The target is a transcription elongation factor from Pseudomonadota.

Target sequence: MSRAFVRENDTNEVPDFPERPVSEHTNFVTPRGLRQIEQAVRELEQAREAARRNDDKVELARVERDLRYWLRRKASARLVEVDPRPEKVRFGVRVRLRYEDGSERQFTLVGEDEADPASGLISWIAPIAQQLIGREVGEEVDLNGRMAEIVALEPGY

Starting minibinder sequence: DEERRAAQRAIWRRLPPHLRERAIRWIRRKEGRQDLTEAEVVVLLFEVFRGPDDAEEIAEAIEEYFP

In silico complex, binder last:
């Protein structure tokens, strides 16, 4: 149930924007992930100023709720420097897999906020990432009922 | 494209309920919008995976990528 939108046609009230949940996992970030968090903060600070100028109380509430989330993400960010020669799957590594049918997949393990499966960026806490962490080139892994081999590990950034 | 949206809705309806719940939870958290409707989640889900065309593929992707 979304109480935030139950009152969209009542201009006398500001919607209640529930706090965005903050992950309990360590906030590992790549340099790109850190820049994205910093950009989110900057954009929201600008939006806050604009909402204040326009006396837009609904927008101000939304922006301040989002800004609290991103400030927490920024404060907890733990930057992971690139491993130039990865020997094991871990945060920041690009992994190439080959399945028994000859198909291949490639993705990089990144932080939760940076994750974008369409771009090959998979959260380090995703189930497939957790099944691969610690493994080496040449290992075979049963991934959701399909056998795959790790065929390459490369720096992810 | 309405044909693509109809196909996506059909795929979604064939997913096991627990995978639909995981996808809803993940998309809402990723977008920072707990008020997203199920219909909006479906649209965003298929943007995340960029066009899987059957329920088995999308189910596998949810199992692999969404905690």
């Amino acid at each position: 149930m979304s109480r935030a939108f139950v009152r969209e046609n009542d201009t006398n009230e500001v919607p209640d924007f529930p706090e965005r949940p903050v992950s309990e996992h360590t906030n590992f970030v790549t340099p790109r992930g850190l820049r994205q968090i910093e950009q989110a903060v900057r954009e929201l600070e600008q939006a806050r100023e604009a909402a204040r100028r326009n006396d837009d109380k609904v927008e101000l509430a939304r922006v301040e709720r989002d800004l609290r989330y991103w400030l927490r993400r920024k404060a907890s960010a733990r930057l992971v420097e690139v491993d130039p020669r990865p020997e094991k799957v871990r945060f920041g590594v690009r992994v190439r897999l080959r399945y028994e049918d000859g198909s291949e997949r490639q993705f990089t393990l990144v932080g939760e906020d940076e994750a974008d499966p369409a771009s090959g960026l998979i959260s380090w806490i995703a189930p497939i990432a957790q099944q691969l962490i610690g493994r080496e080139v040449g290992e075979e892994v049963d991934l959701n009922g399909r056998m795959a081999e790790i065929v390459a590990l490369e720096p992810g950034y | 494209d309405e044909e693509r949206r109809a196909a996506q809705r059909a795929i979604w309806r064939r997913l096991p309920p627990h995978l639909r719940e995981r996808a809803i939870r993940w998309i809402r958290r990723k977008e920072g919008r707990q008020d997203l409707t199920e219909a909006e989640v479906v649209v965003l889900l298929f943007e995340v995976f960029r066009g899987p065309d059957d329920a088995e593929e999308i189910a596998e992707a949810i199992e692999e990528y969404f905690p």

All structures and effects on binding described here are computed predictions, not measurements.

Q: What happens when the starting binder, the first template, has glutamate 63 changed to valine and glutamate 64 to tryptophan?

A: Predicted binding is about the same, and the template stays. Binder Glu64 forms a salt bridge with target Arg105 and rests against Ile128. Trp64 gives up the bridge but spreads onto target Pro127, Gln131, Leu143 and Asn144. Binder Val63 remains peripheral, and binder Phe49 slips off target Pro117. The gains and losses may cancel.

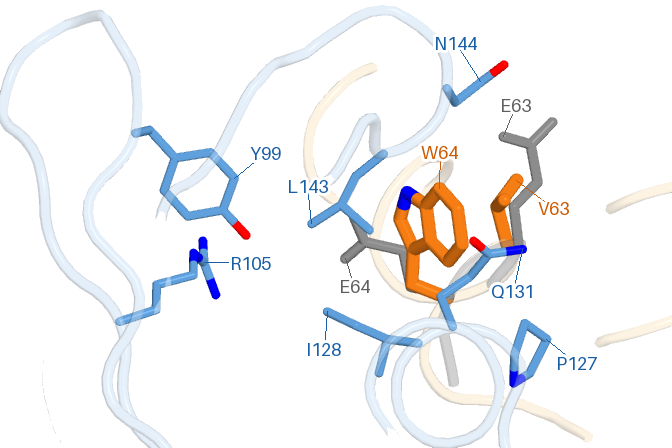
Glutamate 64 to tryptophan and glutamate 63 to valine, with old side chains gray, new ones orange, and target residues including Arg105, Ile128 and Leu143 blue. Dashes in these pictures mark polar contacts in a single prediction; the discussion ignores those that don't recur across predictions.

Q: How does the binder fare with tryptophan 26 to phenylalanine and glutamate 63 to isoleucine?

A: The calculation has no real preference, so neither edit is kept. Ile63 settles against target Asn144, which the glutamate only grazes, while Phe26 has no lasting contact. Binder Lys30 trades hydrogen bonds with target Asp113 and Ala115 for one with Arg20, and binder Val48 loses its backbone bond to target Ala118, perhaps offsetting the new packing.

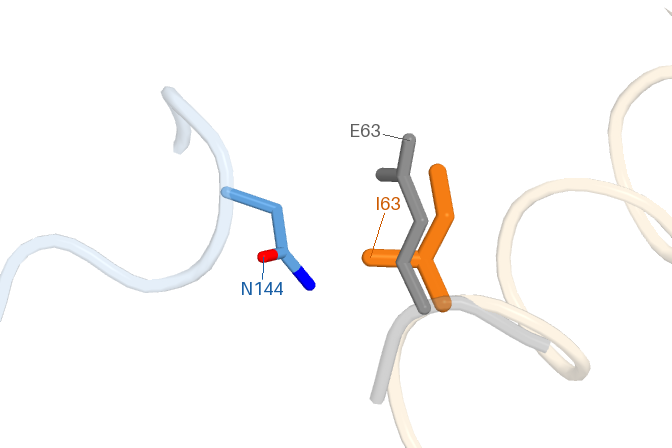
Glutamate 63 to isoleucine, beside target Asn144.

Q: What about proline 52 to alanine with glutamate 63 to methionine?

A: This is a better predicted binder, and it becomes the template. The contacts do not explain why. Binder position 52 lies in a loop with no steady hold on the target, and Met63, like the glutamate, only brushes target Pro127 and Asn144. Binder Val48 even loses its backbone bond to target Ala118.

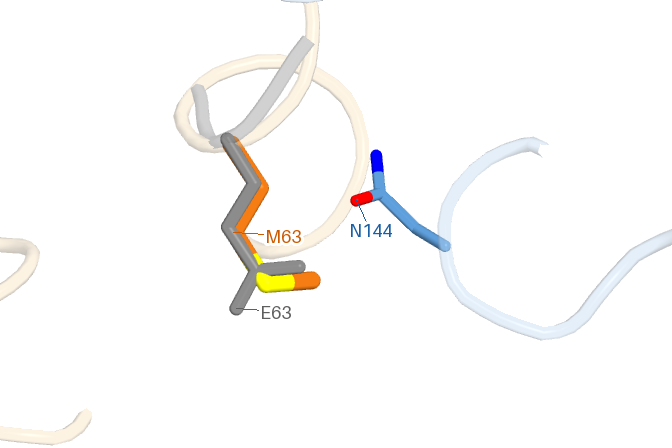
Glutamate 63 to methionine, beside target Asn144.

Q: What comes of arginine 29 to phenylalanine and glutamate 64 to leucine?

A: The calculation favors the pair, and both are carried forward. In the binder's fourth helix, Leu64 gives up the salt bridge to target Arg105, keeps the backbone hydrogen bond to Ile128, and lies against Ile128 and Asn144. Leucine plausibly suits this partly nonpolar patch better than a charge does. Phe29, in the second helix, touches target Pro21 more lightly than the arginine does.

Elsewhere, binder Trp26 and Met63 gain packing, while binder Gly32, Phe49 and Glu60 lose contacts. Neither edit can take the credit alone.

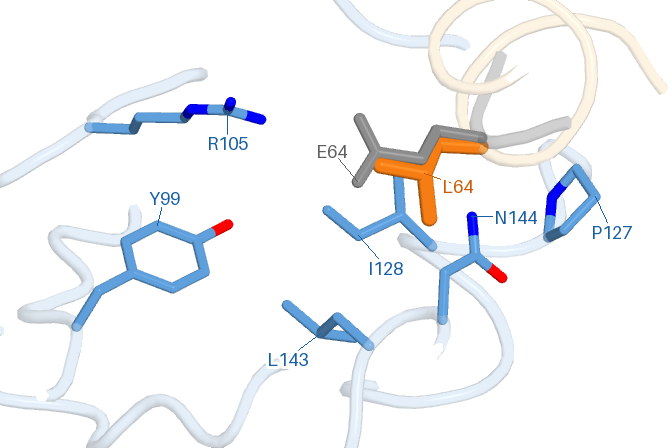
Glutamate 64 to leucine, among target Arg105, Ile128, Leu143 and Asn144.

Q: The next trial takes lysine 30 to methionine and phenylalanine 66 to valine. What is the result?

A: By the model, this variant is less likely to bind, and it is dropped. Binder Lys30 donates hydrogen bonds to the target backbone at Asp113 and Ala115, which methionine's side chain cannot do. Position 66 skims target Pro127 either way. The lost bonds may matter, despite contacts regained elsewhere, but the smaller residue at 66 could also contribute.

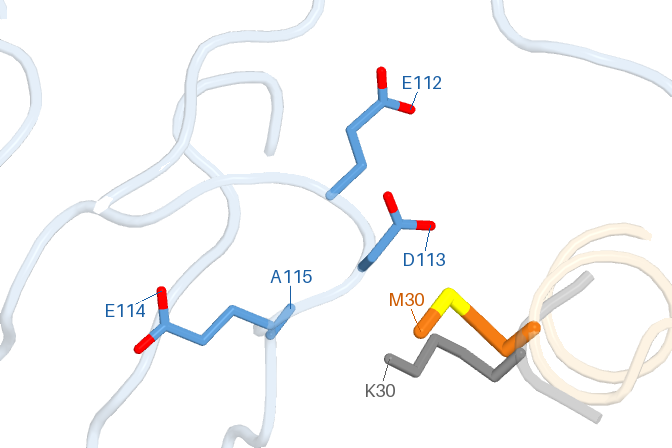
Lysine 30 to methionine, near target Glu112, Asp113, Glu114 and Ala115.

Q: What do glutamine 34 to isoleucine and leucine 64 to lysine do?

A: They make a far poorer predicted binder, and the template stands. In the template, the loop residue Gln34 rests on target Pro18 and Pro21, and Leu64 on target Ile128 and Asn144. The variant cannot be placed reliably, so its contacts are unknown. A charge beside nonpolar Ile128 may be costly, though the starting design accommodates glutamate there.

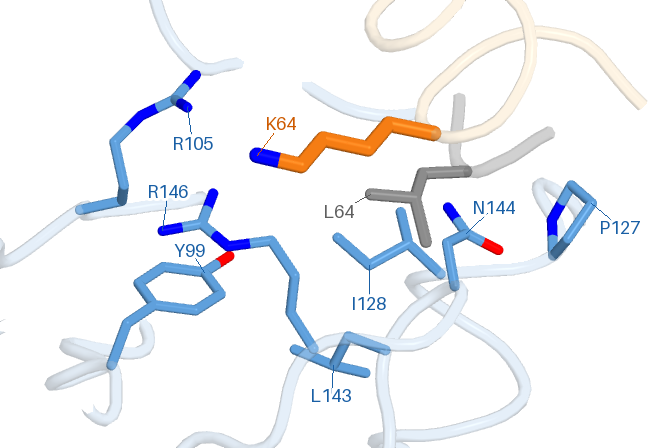
Leucine 64 to lysine, with target Arg105, Ile128, Leu143 and Arg146.

Q: And if the same positions go from glutamine 34 to glutamate and leucine 64 to glycine?

A: The calculation strongly disfavors this pair, which is discarded. Gly64 retains the backbone bond to target Ile128 but has no side chain to pack there, and glycine tends to loosen helices. Glu34 leaves target Pro18 and only grazes Pro21. Packing lost at both sites probably outweighs a new contact between binder Tyr65 and target Phe107.

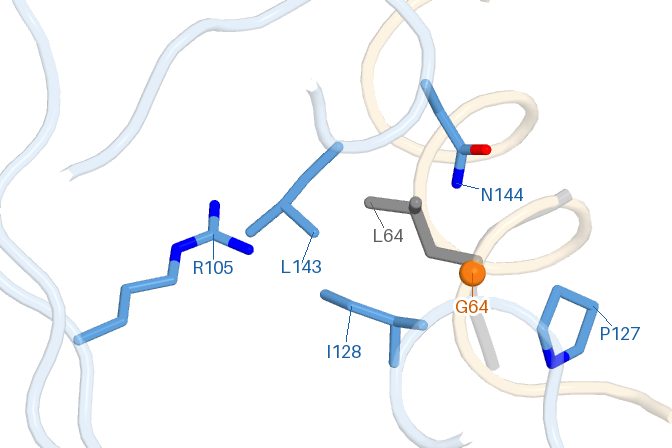
Leucine 64 to glycine, facing target Ile128, Leu143 and Asn144.

Q: How does the model respond to phenylalanine 49 to leucine and tyrosine 65 to lysine?

A: It finds the variant much less likely to bind, so the template is unchanged. Binder Phe49 only brushes target Pro117, whereas binder Tyr65 nestles against target Pro117, Ile122 and Ile128 and hydrogen bonds to Arg105. Replacing that ring with a flexible, charged chain is the likelier cause, but no dependable pose emerges to confirm it.

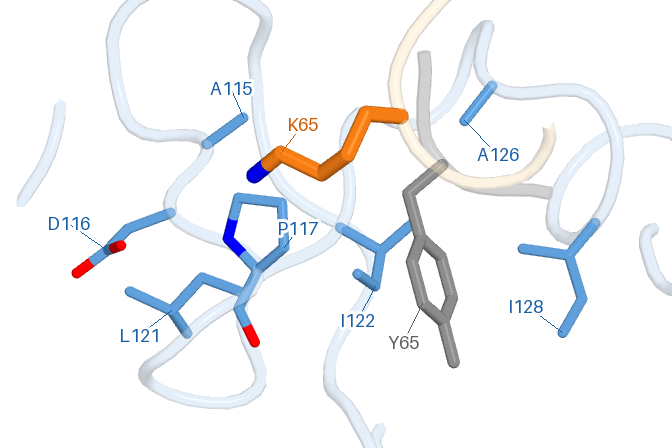
Tyrosine 65 to lysine, overlaid on the earlier design's pose near target Pro117, Ile122 and Ile128.

Q: What follows from phenylalanine 29 to valine with glutamine 34 to glutamate?

A: The result is a poorer predicted binder and is set aside. Phe29 lightly touches target Arg20, Pro21, Tyr69, Glu112 and Asp113, while the shorter valine reaches only Arg20. Glu34 again loses the packing against target Pro18 and Pro21, and binder Trp26 leaves target Pro117. Thinner coverage of these prolines may explain the decline.

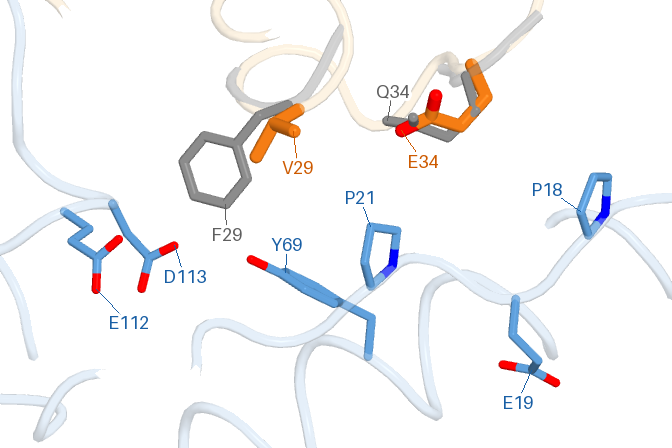
Phenylalanine 29 to valine and glutamine 34 to glutamate, near target Pro18, Pro21 and Tyr69.

Q: What is the effect of tyrosine 65 to phenylalanine and phenylalanine 66 to isoleucine?

A: The design is more likely to bind, by the model, and is the new template. Without the hydroxyl, Phe65 loses the hydrogen bond to target Arg105, but it keeps Pro117, Ile122 and Ile128 and adds Phe107. A plain aromatic ring seems to suit this nonpolar pocket. Ile66, like its predecessor, just skims target Pro127.

Further away, binder Phe29 settles onto target Pro21 and Ser23, binder Lys30 switches from target Asp113 and Ala115 to Arg20, and binder Trp26 comes off target Pro117.

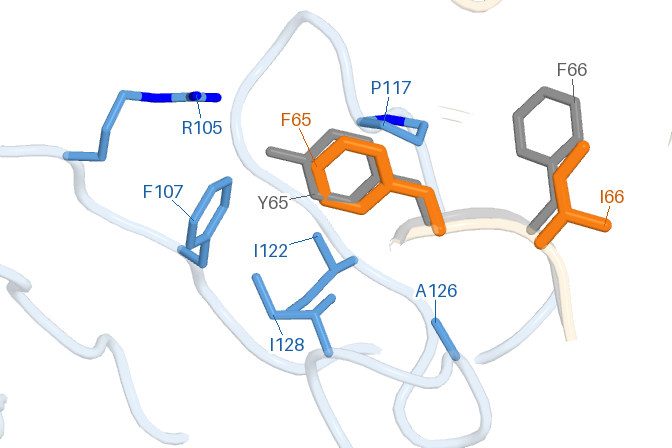
Tyrosine 65 to phenylalanine and phenylalanine 66 to isoleucine, with target Arg105, Phe107, Pro117, Ile122 and Ile128.

Q: Where do arginine 22 to glutamate and arginine 50 to leucine lead?

A: They lead to a far poorer predicted binder, and neither is kept. In this template, the loop residue Arg50 forms a salt bridge with target Asp116, lies against Ala118 and hydrogen bonds to Ser119. Leucine loses all of this. Binder Arg22 has only a glancing contact with target Pro127 to lose, so position 50 looks more responsible, although the charge reversal at 22 may add to the cost.

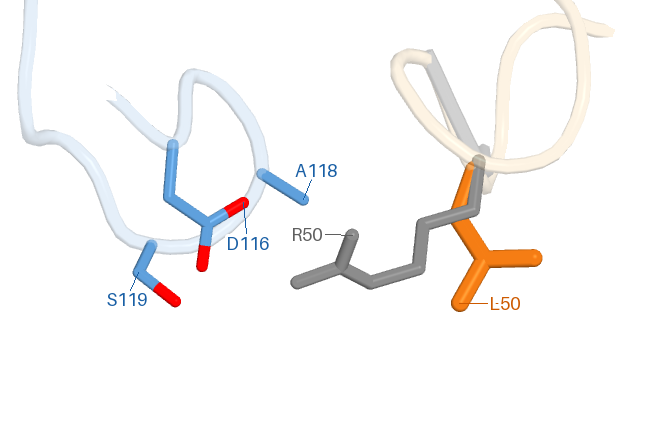
Arginine 50 to leucine, beside target Asp116, Ala118 and Ser119.

Q: What about arginine 22 to tryptophan together with leucine 64 to isoleucine?

A: This pair is heavily disfavored by the calculation and is dropped. Ile64 keeps its hold on target Ile128 and Asn144 but misses Leu143, which Leu64 now reaches. Trp22 loses the faint touch on target Pro127. Such small shifts hardly explain so large a fall. Isoleucine's branching near the backbone may fit the helix less well, or the binder may need Arg22.

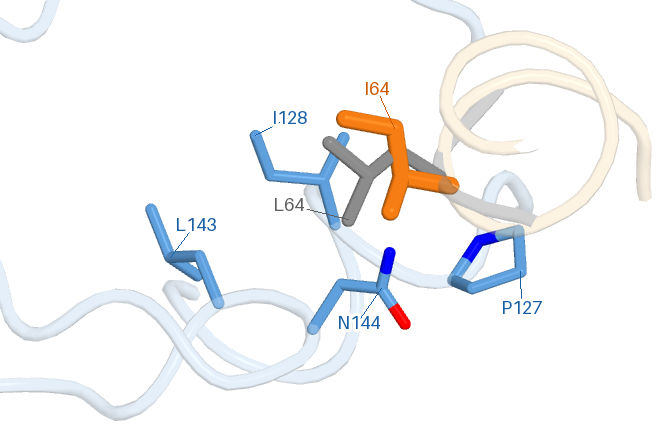
Leucine 64 to isoleucine, among target Pro127, Ile128, Leu143 and Asn144.

Q: What happens with phenylalanine 29 to arginine and phenylalanine 65 to tyrosine, both returns to starting residues?

A: Binding becomes less likely in the model, so both phenylalanines stay. Phe29 covers target Pro21, Val22 and Ser23, whereas arginine keeps only Pro21. Tyr65 loses target Phe107 without recovering its bond to Arg105. Either loss of packing could account for the result.

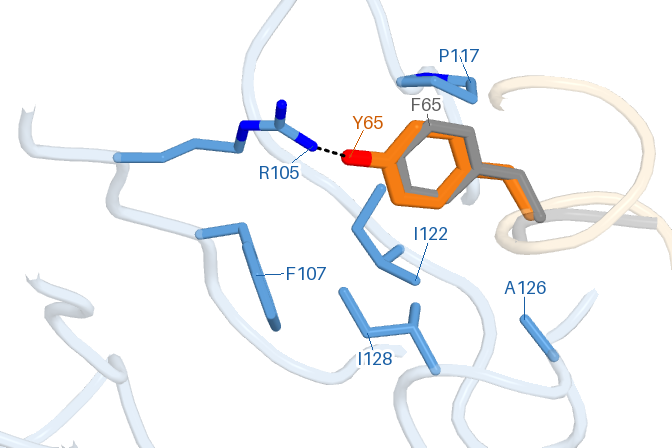
Phenylalanine 65 to tyrosine, near target Arg105, Phe107, Pro117 and Ile122.

Q: How do arginine 50 to proline and glutamate 60 to aspartate fare?

A: The calculation disfavors them, and the template holds. Pro50 still lies against target Ala118 but cannot make arginine's polar links to Asp116 and Ser119. Asp60 gains a backbone hydrogen bond to target Asn144, which Glu60 only grazes. That gain apparently fails to make up for the losses at 50.

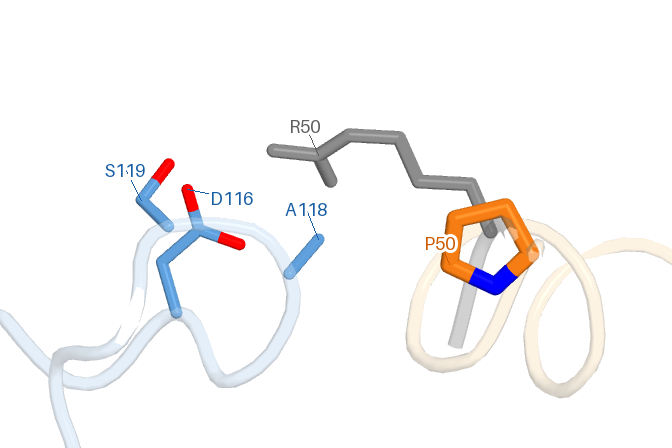
Arginine 50 to proline, beside target Asp116, Ala118 and Ser119.

Q: What does a trial of glycine 32 to aspartate and glutamate 60 to glutamine show?

A: The variant is far less likely to bind, by the model, and is not adopted. In the template, Gly32 bonds through its backbone to target Arg65, while Glu60 merely brushes target Asn144 and Arg146. Glycine allows loop shapes that other residues resist, so aspartate may distort this turn. With no trustworthy placement of the variant, that remains a guess.

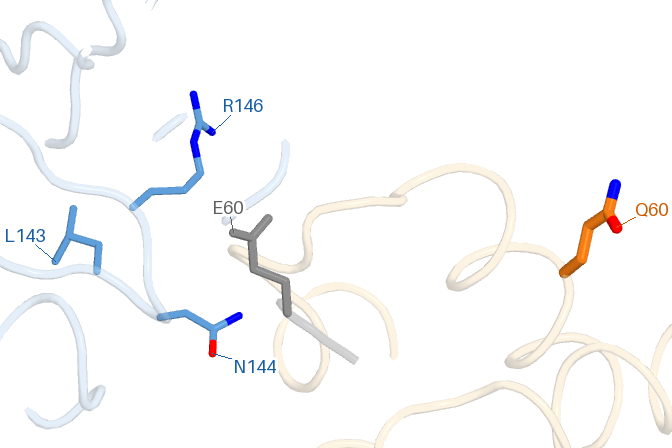
Glutamate 60 to glutamine, overlaid on the earlier design's pose near target Leu143, Asn144 and Arg146.

Q: What results from arginine 50 to glutamate and isoleucine 66 to valine?

A: This is a poorer predicted binder, and the template remains. Glu50 loses the links to target Asp116 and Ser119 and scarcely reaches Ala118, as might be expected of an acid near another acid. Position 66 skims target Pro127 before and after, which points to the loss of arginine as the main cause.

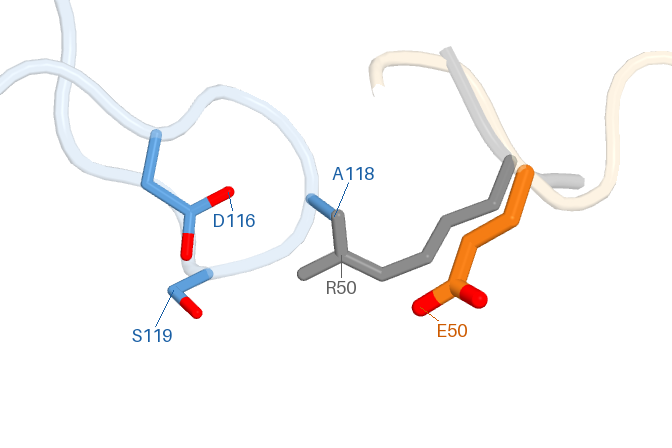
Arginine 50 to glutamate, beside target Asp116, Ala118 and Ser119.

Q: How does the design respond to leucine 64 to tyrosine and proline 67 to leucine?

A: It is strongly disfavored by the calculation, and both edits are left behind. Tyr64 keeps leucine's contacts and even adds hydrogen bonds to the target backbone at Leu143 and Asn144. At the binder's end, however, Leu67 gives up proline's seat on target Ile125 and only grazes Pro127. Losing that rigid contact, or fitting in the larger ring, may cost more than the bonds return.

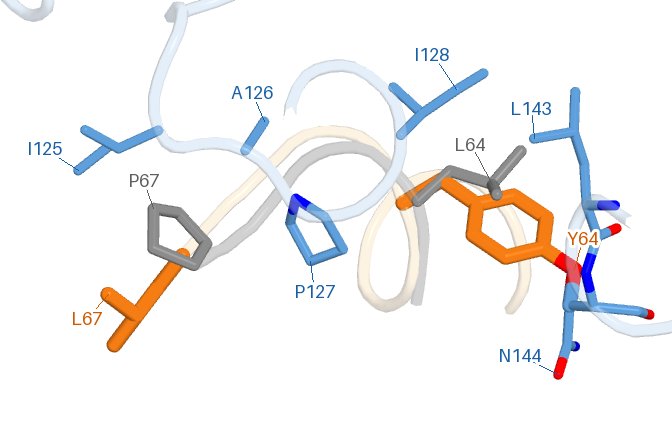
Leucine 64 to tyrosine and proline 67 to leucine, with target Ile125, Pro127, Leu143 and Asn144.

Q: What comes of glutamate 31 to alanine with phenylalanine 65 to tyrosine?

A: The model rates the variant less likely to bind, so the template is retained. Position 31 hardly meets target Arg20 in either form, while Tyr65 again misses target Phe107. Binder Glu60 gains a salt bridge to target Arg146, binder Lys30 shifts from target Arg20 to Glu112, and binder Arg50 loses its bond to target Ser119. Both returns to tyrosine fare poorly, suggesting a preference for phenylalanine, though neither isolates it.

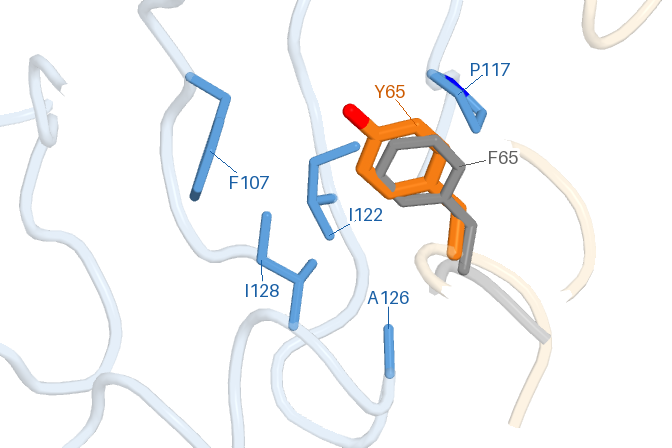
Phenylalanine 65 to tyrosine, among target Phe107, Pro117, Ile122 and Ile128.

Q: Which design is best overall?

A: The template from the tenth trial is best, and it is a far better predicted binder than the start, with a confidently modelled interface. It carries arginine 29 to phenylalanine, proline 52 to alanine, glutamate 63 to methionine, glutamate 64 to leucine, tyrosine 65 to phenylalanine and phenylalanine 66 to isoleucine.

Final sequence: DEERRAAQRAIWRRLPPHLRERAIRWIRFKEGRQDLTEAEVVVLLFEVFRGADDAEEIAEAIMLFIP

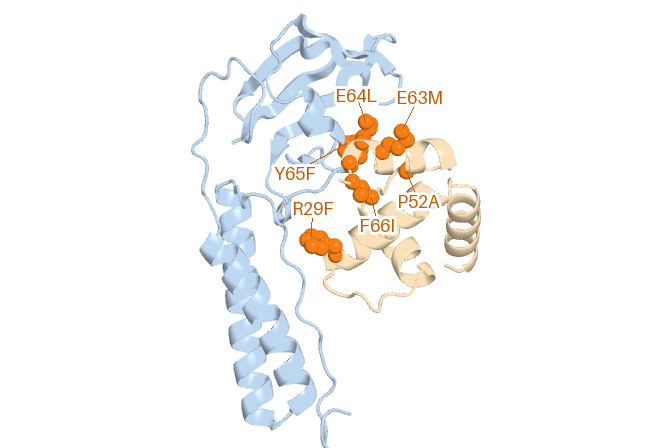
The final complex, with the target pale blue, the binder pale orange, and side chains that differ from the start as orange spheres.

Q: What does this target want from a binder?

A: The predictions favor a nonpolar end to the binder's fourth helix. Leu64 fits against target Ile128, Leu143 and Asn144 while bonding to the Ile128 backbone, and Phe65 occupies the pocket of target Phe107, Pro117, Ile122 and Ile128. Binder Met63 and Pro67 flank them, on target Asn144 and Ile125. The model also prefers a positive, hydrogen-bonding arginine at 50 for target Asp116 and Ser119, and an aromatic ring at 29 over target Pro21 to Ser23. Binder Val48 and Phe49 cover target Pro117, and the backbones of binder Lys30 and Gly32 bond to target Arg20 and Arg65.

Because the edits come in pairs, the cautions are inferences. The calculation disfavors designs with lysine, glycine, isoleucine or tyrosine at 64, or lysine or tyrosine at 65, and those that replace binder Arg22, Lys30, Gly32, Gln34, Arg50 or Pro67. Overall, it favors well-fitted nonpolar side chains around target Ile128 over extra polar bonds there, with a positive charge kept opposite target Asp116.